# Single-residue edits to a minibinder against a Leptospira polyketide cyclase/dehydrase family protein

The target is a Leptospira protein of the polyketide cyclase/dehydrase and lipid transport family.

Target sequence: MSKTKNTKHISVTIPVAQKVAYEYLSEPKYFPEWASGLCKSISPLGNGEWSIDSPMGQLTAKFTDTNPYGILDHYVIFSPENISYNPLRIIENGEGSELIFTLFQTEGMTPEKFEEDSDWIKKDLEELKGILINKFAH

The site has two neighboring regions. One is built from the target's loops and strands, and includes S36 to K40, D53 to G57, F78 and N82. The other is helical, with W120 set among the charged residues K113, E116, D117, K123, D124 and E127.

The binder has 71 residues and meets this site with three helices and the loop between helices 1 and 2.

Starting binder sequence: SEYEGLSDEELRAKIREALAYIKENGESGGSFFENAFEILKKIKDEEERKRILRHFLEYLMEYIERKKRRQ

Here is the predicted structure of the unmutated complex.
Amino acid sequence: MSKTKNTKHISVTIPVAQKVAYEYLSEPKYFPEWASGLCKSISPLGNGEWSIDSPMGQLTAKFTDTNPYGILDHYVIFSPENISYNPLRIIENGEGSELIFTLFQTEGMTPEKFEEDSDWIKKDLEELKGILINKFAH
Amino acid sequence: SEYEGLSDEELRAKIREALAYIKENGESGGSFFENAFEILKKIKDEEERKRILRHFLEYLMEYIERKKRRQ
Repeated sequence: MSKTKNTKHISVTIPVAQKVAYEYLSEPKYFPEWASGLCKSISPLGNGEWSIDSPMGQLTAKFTDTNPYGILDHYVIFSPENISYNPLRIIENGEGSELIFTLFQTEGMTPEKFEEDSDWIKKDLEELKGILINKFAH
Repeated sequence: SEYEGLSDEELRAKIREALAYIKENGESGGSFFENAFEILKKIKDEEERKRILRHFLEYLMEYIERKKRRQ
């Protein structure tokens, strides 16, 4: 029987062309600009890994390589035993784009916490939308 | 540091105040901040816990200031 988790897909529609948005979002050097709650600065460690200055101190982030599919998945490593997977995708929506985050209800997470996290992520995506509009829309 | 001499209780109180502000003003990042705070409170070594709580509080206060300037 499946050990799948409850899932929410949280999305926003952005009036910025998908390729333009992807180019910005896929560059690790810009991560602190749009993920500022997680990271205020970033520096390369080599081998596709990056040191981030997070609210918890120094953490390691690993990003998906540049790709033509709009994949922005990334990992934040809190410890060898605690790695956060952050599935993030940006697809075409007409002349604009649709940015989609997938949230999983992890073990021990109450339904109330799961809903609260979903609401926070929507706020994160709305802020990111505002950043993209400000940078790239007319 | 402005927070150098604060006790564990004082640091936690100021952190709760900052988190409440972020939540009340609908700012981004709240899920990560709340989860991080729960992890940090469980650090066993008091000196290490206080050092990291100071860092966390400083991060939150800078974050709040940056968001205020955006407006």

All structures and outcomes here reflect a computational model's view of the interface, not laboratory measurement. Each candidate makes one edit to the parent, the best design up to that point.

## 1. G29M

Binder G29 lies in the loop, where its backbone hydrogen bonds to target D124. With methionine here, predicted affinity falls sharply, and the starting design remains the parent. The candidate cannot be placed reliably on the target, so there are no contacts from which to explain the loss.

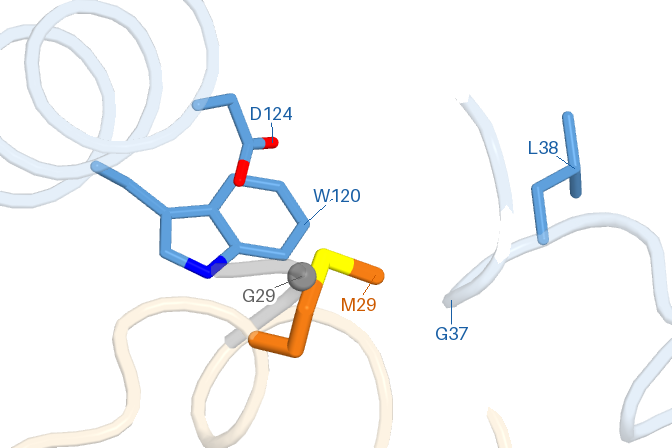
G29M, with the old residue in gray, the new one in orange, and target G37, L38, W120 and D124 in blue. Each close-up shows one of several predicted models, with close polar atoms joined by dashes; the text follows the consensus of the predictions, so the two can differ.

## 2. I52K

Lysine replaces I52, a helix 3 residue that only grazes target M56. The candidate ranks higher and becomes the parent. K52 forms a hydrogen bond to the backbone of target M56. The likely advantage is that a long, flexible side chain ending in an amine can reach a backbone carbonyl, to which isoleucine's side chain has nothing to donate.

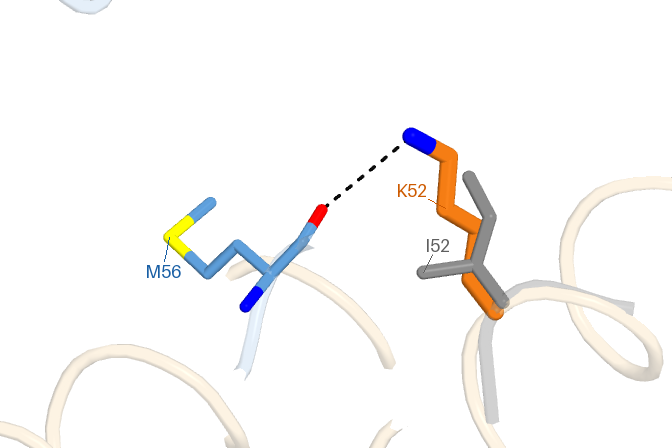
I52K beside target M56.

## 3. Y59R

In helix 3, binder Y59 hydrogen bonds to the backbone of target S36, C39 and K40, and rests against G37, C39, K40, S54 and P55. Arginine leaves computed binding about level, and the edit is not kept.

R59 forms a salt bridge with target D53, bonds to the backbone of D53 and S54, and touches P55 and K40, whose positive charge lies near its own. Elsewhere, binder E34 gains a salt bridge with target K113, while binder F33 leaves target P55. The gains and losses plausibly cancel.

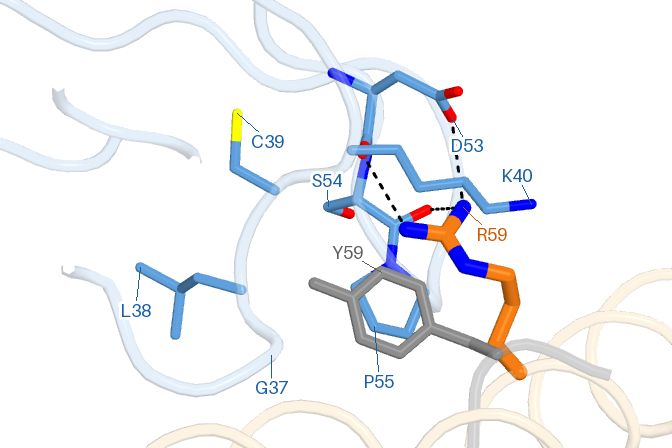
Y59R among target G37 to K40 and D53 to P55.

## 4. S28K

Binder S28, in the loop, sits against target D124 and E127 and hydrogen bonds to the latter. The lysine candidate underperforms in silico and is dropped. K28 only brushes target W120. Binder I22 and K23 also lose touch with W120, and K23 gives up its salt bridge to target E116. Although lysine complements the nearby acids in charge, the small serine probably allows a close fit that also positions helix 1.

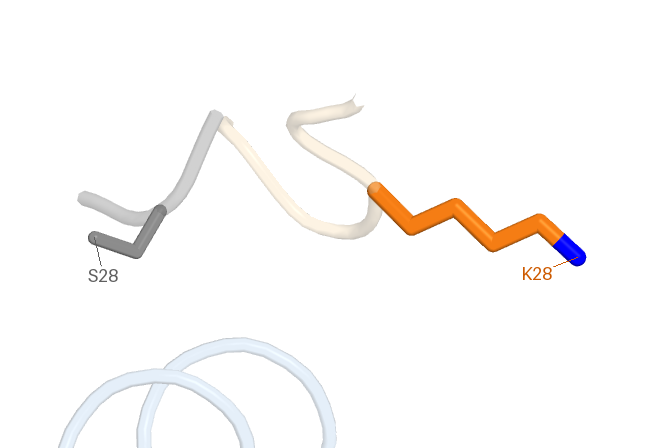
S28K, with the old binder superimposed on the new pose.

## 5. F56Y

This edit adds a hydroxyl to binder F56, whose ring extends from helix 3 to target P55. Computed binding goes down steeply, so phenylalanine stays. Y56 still meets the proline, but hydrogen bonds disappear between binder S31 and target D117 and between binder Y59 and the target C39 backbone. A hydroxyl is costly to bury without a partner, and this one may disturb a closely fitted nonpolar environment.

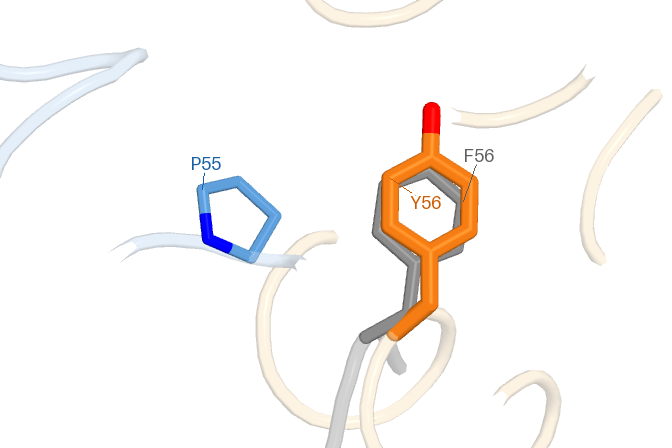
F56Y next to target P55.

## 6. E62D

Binder E62, in helix 3, forms a salt bridge with target K40. Shortening it to aspartate makes no clear difference to predicted affinity, and the parent is retained. D62 makes the same bridge, suggesting that the flexible lysine can accommodate an acid of either length.

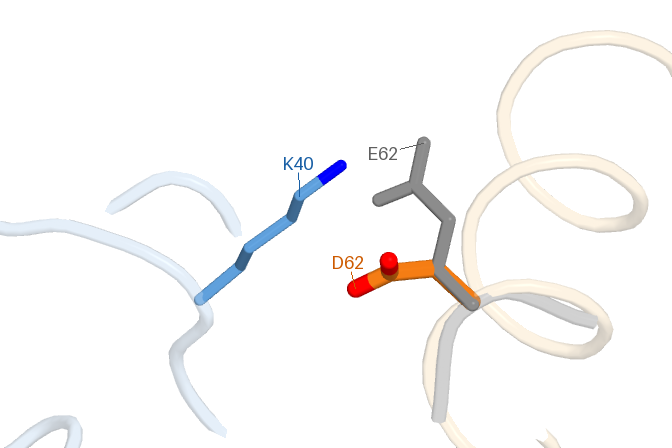
E62D with target K40.

## 7. F33S

Serine takes the place of F33, a helix 2 residue that lies against target G37 and P55. The candidate ranks far lower and is discarded. S33 has no consistent contact with the target. Binder Y59 also loses its hydrogen bond to the target K40 backbone, and binder H55 switches its backbone partner from target S54 to P55. Glycine and proline offer surfaces that an aromatic ring covers well, and serine is probably too small and polar to substitute.

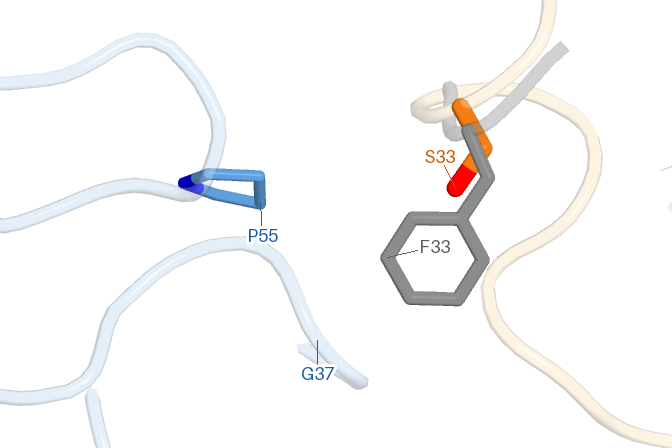
F33S near target G37 and P55.

## 8. F56V

Binder F56, in contact with target P55, is changed to the smaller, branched valine. The edit is expected to reduce affinity greatly and is not carried forward. V56 still touches the proline, while binder S31 separates from target D117 and binder E34 gains a salt bridge with target K113. Together with F56Y, this suggests that merely reaching the proline is not enough, and that both the shape and the nonpolar character of phenylalanine matter.

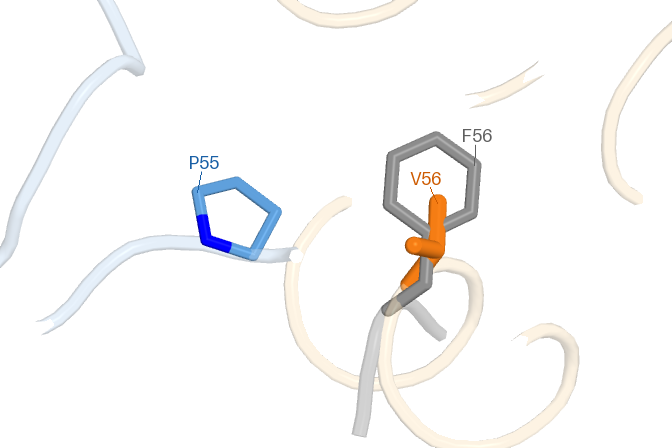
F56V alongside target P55.

## 9. E34D

In helix 2, binder E34 sits near target E116, another negative charge. The aspartate candidate ranks about the same, leaving the parent in place. D34 remains close to that acid, so any repulsion presumably persists. Binder I22 loses contact with target W120 and binder N35 loses its hydrogen bond to target K113, at no evident cost.

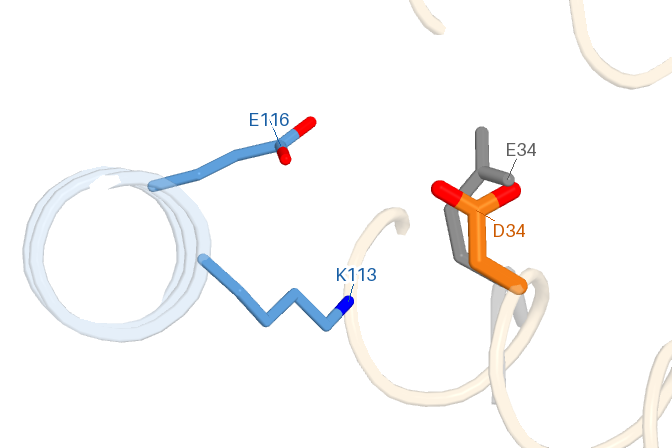
E34D with target K113 and E116.

## 10. R70M

Near the end of helix 3, binder R70 forms a salt bridge with target E127. Predicted affinity holds steady with methionine, and the edit is not adopted. M70 makes no lasting target contact, and binder S31 parts from target D117. A salt bridge so near the chain end may be mobile and exposed to water, which would make it worth little.

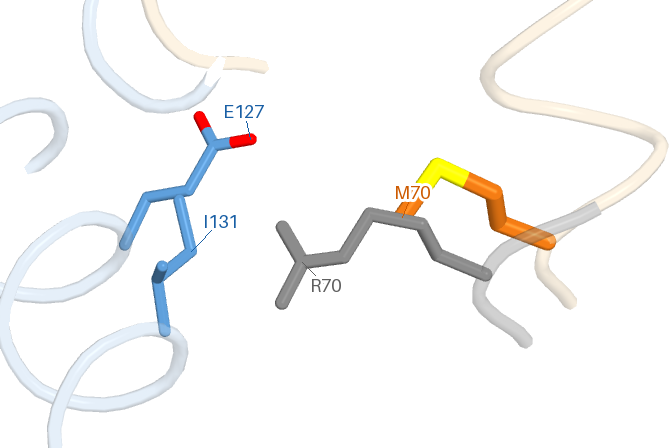
R70M with target E127 and I131.

## 11. Y59W

Tryptophan replaces binder Y59, which lies between the target segments around K40 and P55 and hydrogen bonds to the backbone of S36, C39 and K40. Predicted affinity rises, and the parent now carries I52K/Y59W.

W59 hydrogen bonds to the backbone of target G37 and lies against C39, K40, D53, S54 and P55. In helix 2, binder E34 pairs with target K113 but also nears the like charge of D117, while binder S31 and N35 lose their hydrogen bonds to the target. The broader indole ring probably fits between the two segments well enough to outweigh the lost bonds, and its NH still serves as a donor.

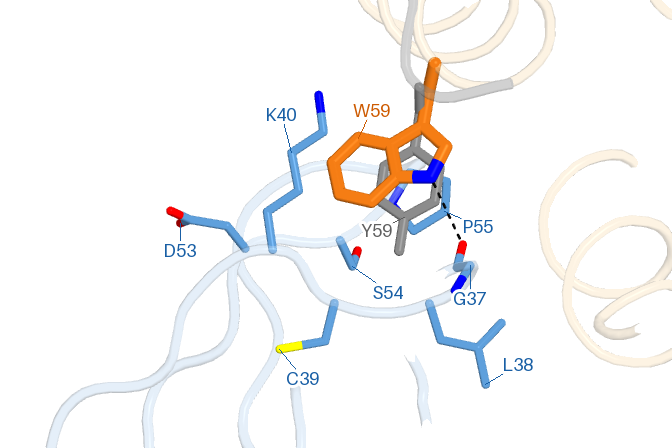
Y59W amid target G37 to K40 and D53 to P55.

## 12. A36L

Binder A36, in helix 2, touches target M56. When it is enlarged to leucine, computed binding goes down, so alanine is kept. L36 reaches target P55 and F78 as well as M56, and binder W59 gains contact with target G37. These added contacts do not explain the decline, though the larger side chain may crowd a space that alanine already fills adequately.

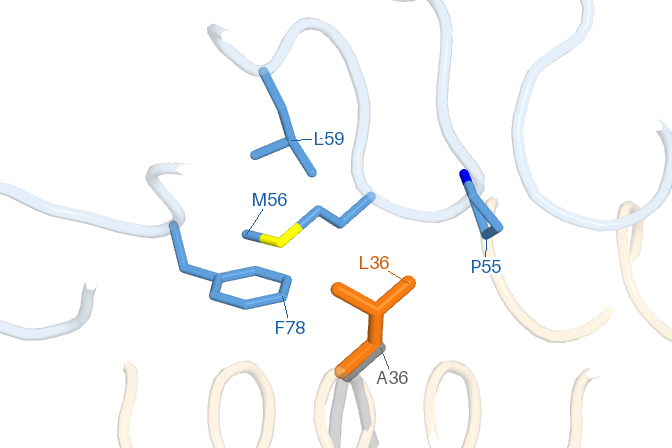
A36L with target P55, M56, L59 and F78.

## 13. G29W

Tryptophan is placed at binder G29, the loop residue whose backbone bonds to target D124. The candidate performs on a par with the parent in silico and is not taken forward. W29 preserves the backbone bond and lies along target A35, G37, L38 and D124, while binder W59 gains contact with target G37 and L38. The added surface may offset a cost of losing glycine's flexibility. Since tryptophan is tolerated, size alone cannot explain the G29M result.

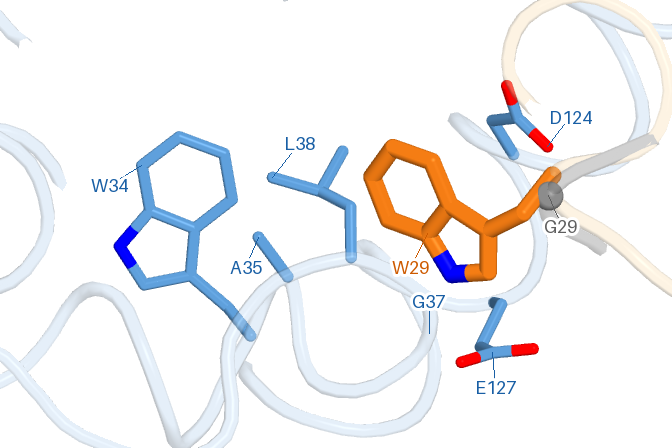
G29W with target W34, A35, G37, L38, D124 and E127.

## 14. R66Q

Binder R66, in helix 3, makes only glancing contact with target S36. Glutamine leaves the ranking essentially unchanged, and the parent stands. Q66 has no persistent target partner, so this position probably contributes little to the interface with either residue.

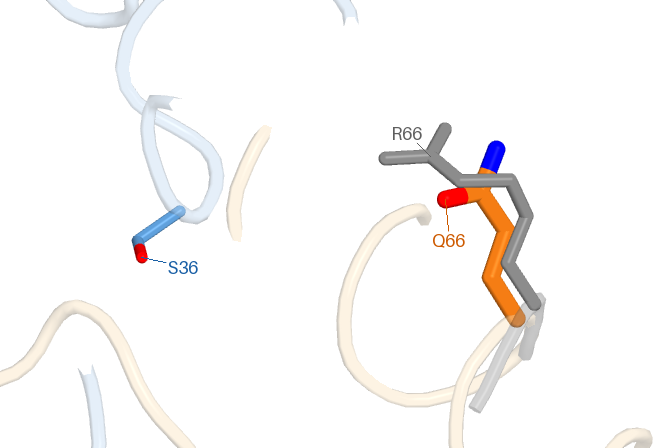
R66Q near target S36.

## 15. W59K

This edit puts lysine in place of binder W59, which bonds to the target G37 backbone and contacts C39, K40 and D53 to P55. The candidate underperforms in silico by a wide margin, and tryptophan stays. Of those contacts, K59 keeps only target P55, and its charge sits near that of target K40. A new hydrogen bond from binder S28 to target S36 does not compensate. Lost packing and charge repulsion are the likely causes. Arginine carries the same charge, but its salt bridge to target D53 and its backbone bonds may explain why it matches tyrosine.

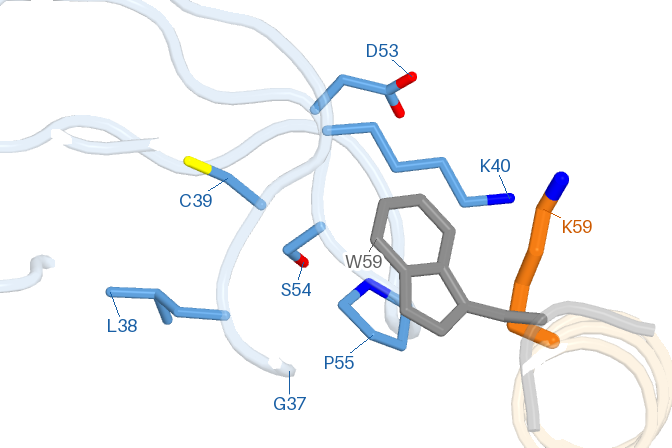
W59K among target G37 to K40 and D53 to P55.

## 16. E27Q

Binder E27, in the loop, lies at the fringe of target W120 and K123. Computed binding is much the same with the neutral glutamine, and the edit is left out. Q27 only skims target K123, suggesting that the charge at this position matters little.

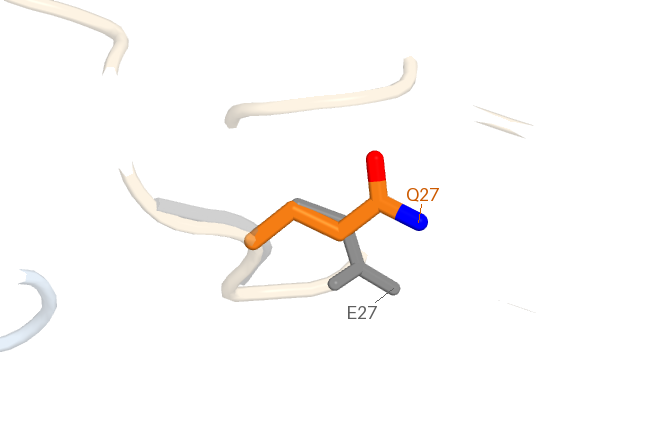
E27Q on the binder.

## 17. E34F

Phenylalanine replaces binder E34, which in this parent forms a salt bridge with target K113 while lying near the acidic E116 and D117. Predicted affinity shows no clear change, so glutamate remains. F34 rests against target W120, binder F32 gains contact with target M56, and binder W59 with target L38. New nonpolar contact and relief from repulsion appear to balance the lost salt bridge.

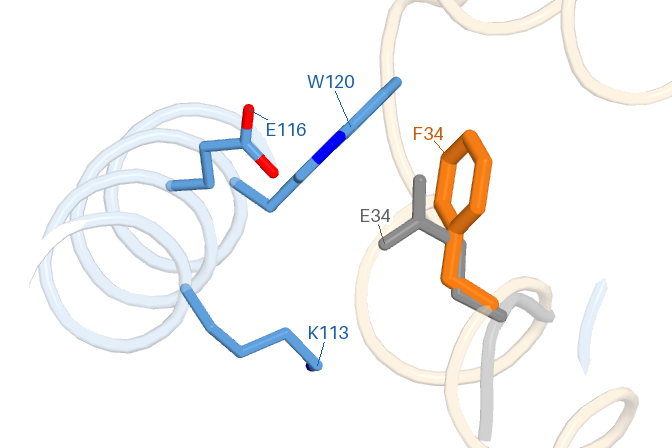
E34F with target K113, E116 and W120.

## 18. G30Y

At the start of helix 2, binder G30 makes only marginal contact with target W120. The tyrosine candidate outperforms the parent in silico and replaces it. Y30 lies against the target tryptophan. Binder S31 regains contact with target D117, binder N35 recovers its hydrogen bond to target K113, and binder L40 meets target F78 as binder F32 leaves it. Contact between the aromatic rings is the likely benefit, and replacing glycine may also steady the helix.

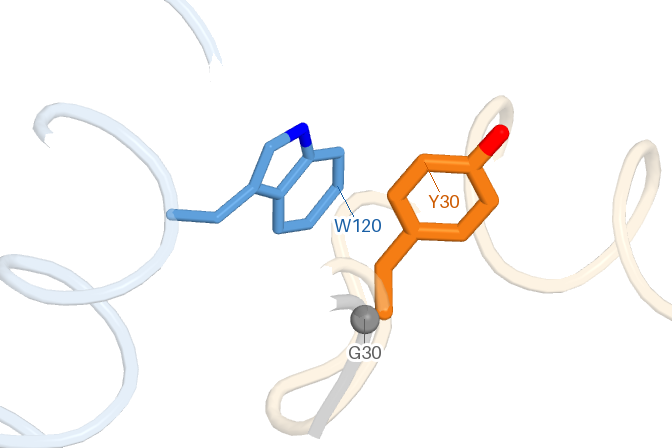
G30Y beside target W120.

## The final design and what the target wants

The best design carries G30Y/I52K/Y59W. It ranks far higher than the starting binder, and its interface is predicted with confidence.

Final binder sequence: SEYEGLSDEELRAKIREALAYIKENGESGYSFFENAFEILKKIKDEEERKRKLRHFLEWLMEYIERKKRRQ

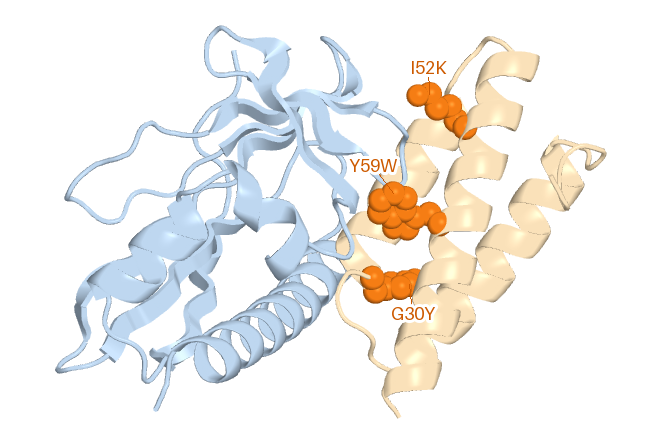
The whole final complex, with the target in pale blue, the binder in pale orange, and the side chains that differ from the start as orange spheres.

The predictions favor aromatic side chains over the target loops around G37 and P55. Binder positions 33 and 56 do best with phenylalanine among the residues tried. Position 59 does best with tryptophan, which combines broad contact with a hydrogen bond to the target backbone. Nearby, the predictions favor a long hydrogen bond donor, lysine, at binder position 52 to reach the backbone of target M56.

On the target's helical region, they favor tyrosine at binder position 30 against target W120, and a small polar serine at binder position 28 beside target D124 and E127. Binder F32, I39 and L40 add nonpolar contact around target M56, and binder K23 and K67 form salt bridges, but no edit tests their importance.

The changes to avoid in the binder, by these predictions, are serine at 33, tyrosine or valine at 56, lysine at 28 or 59, leucine at 36, and methionine at 29, although tryptophan is tolerated there. The edits tried at binder positions 27, 34, 62, 66 and 70 make little difference. Extra contact alone does not ensure higher predicted affinity, as A36L and G29W show, and each gain comes from a side chain that appears to suit the target surface immediately facing it.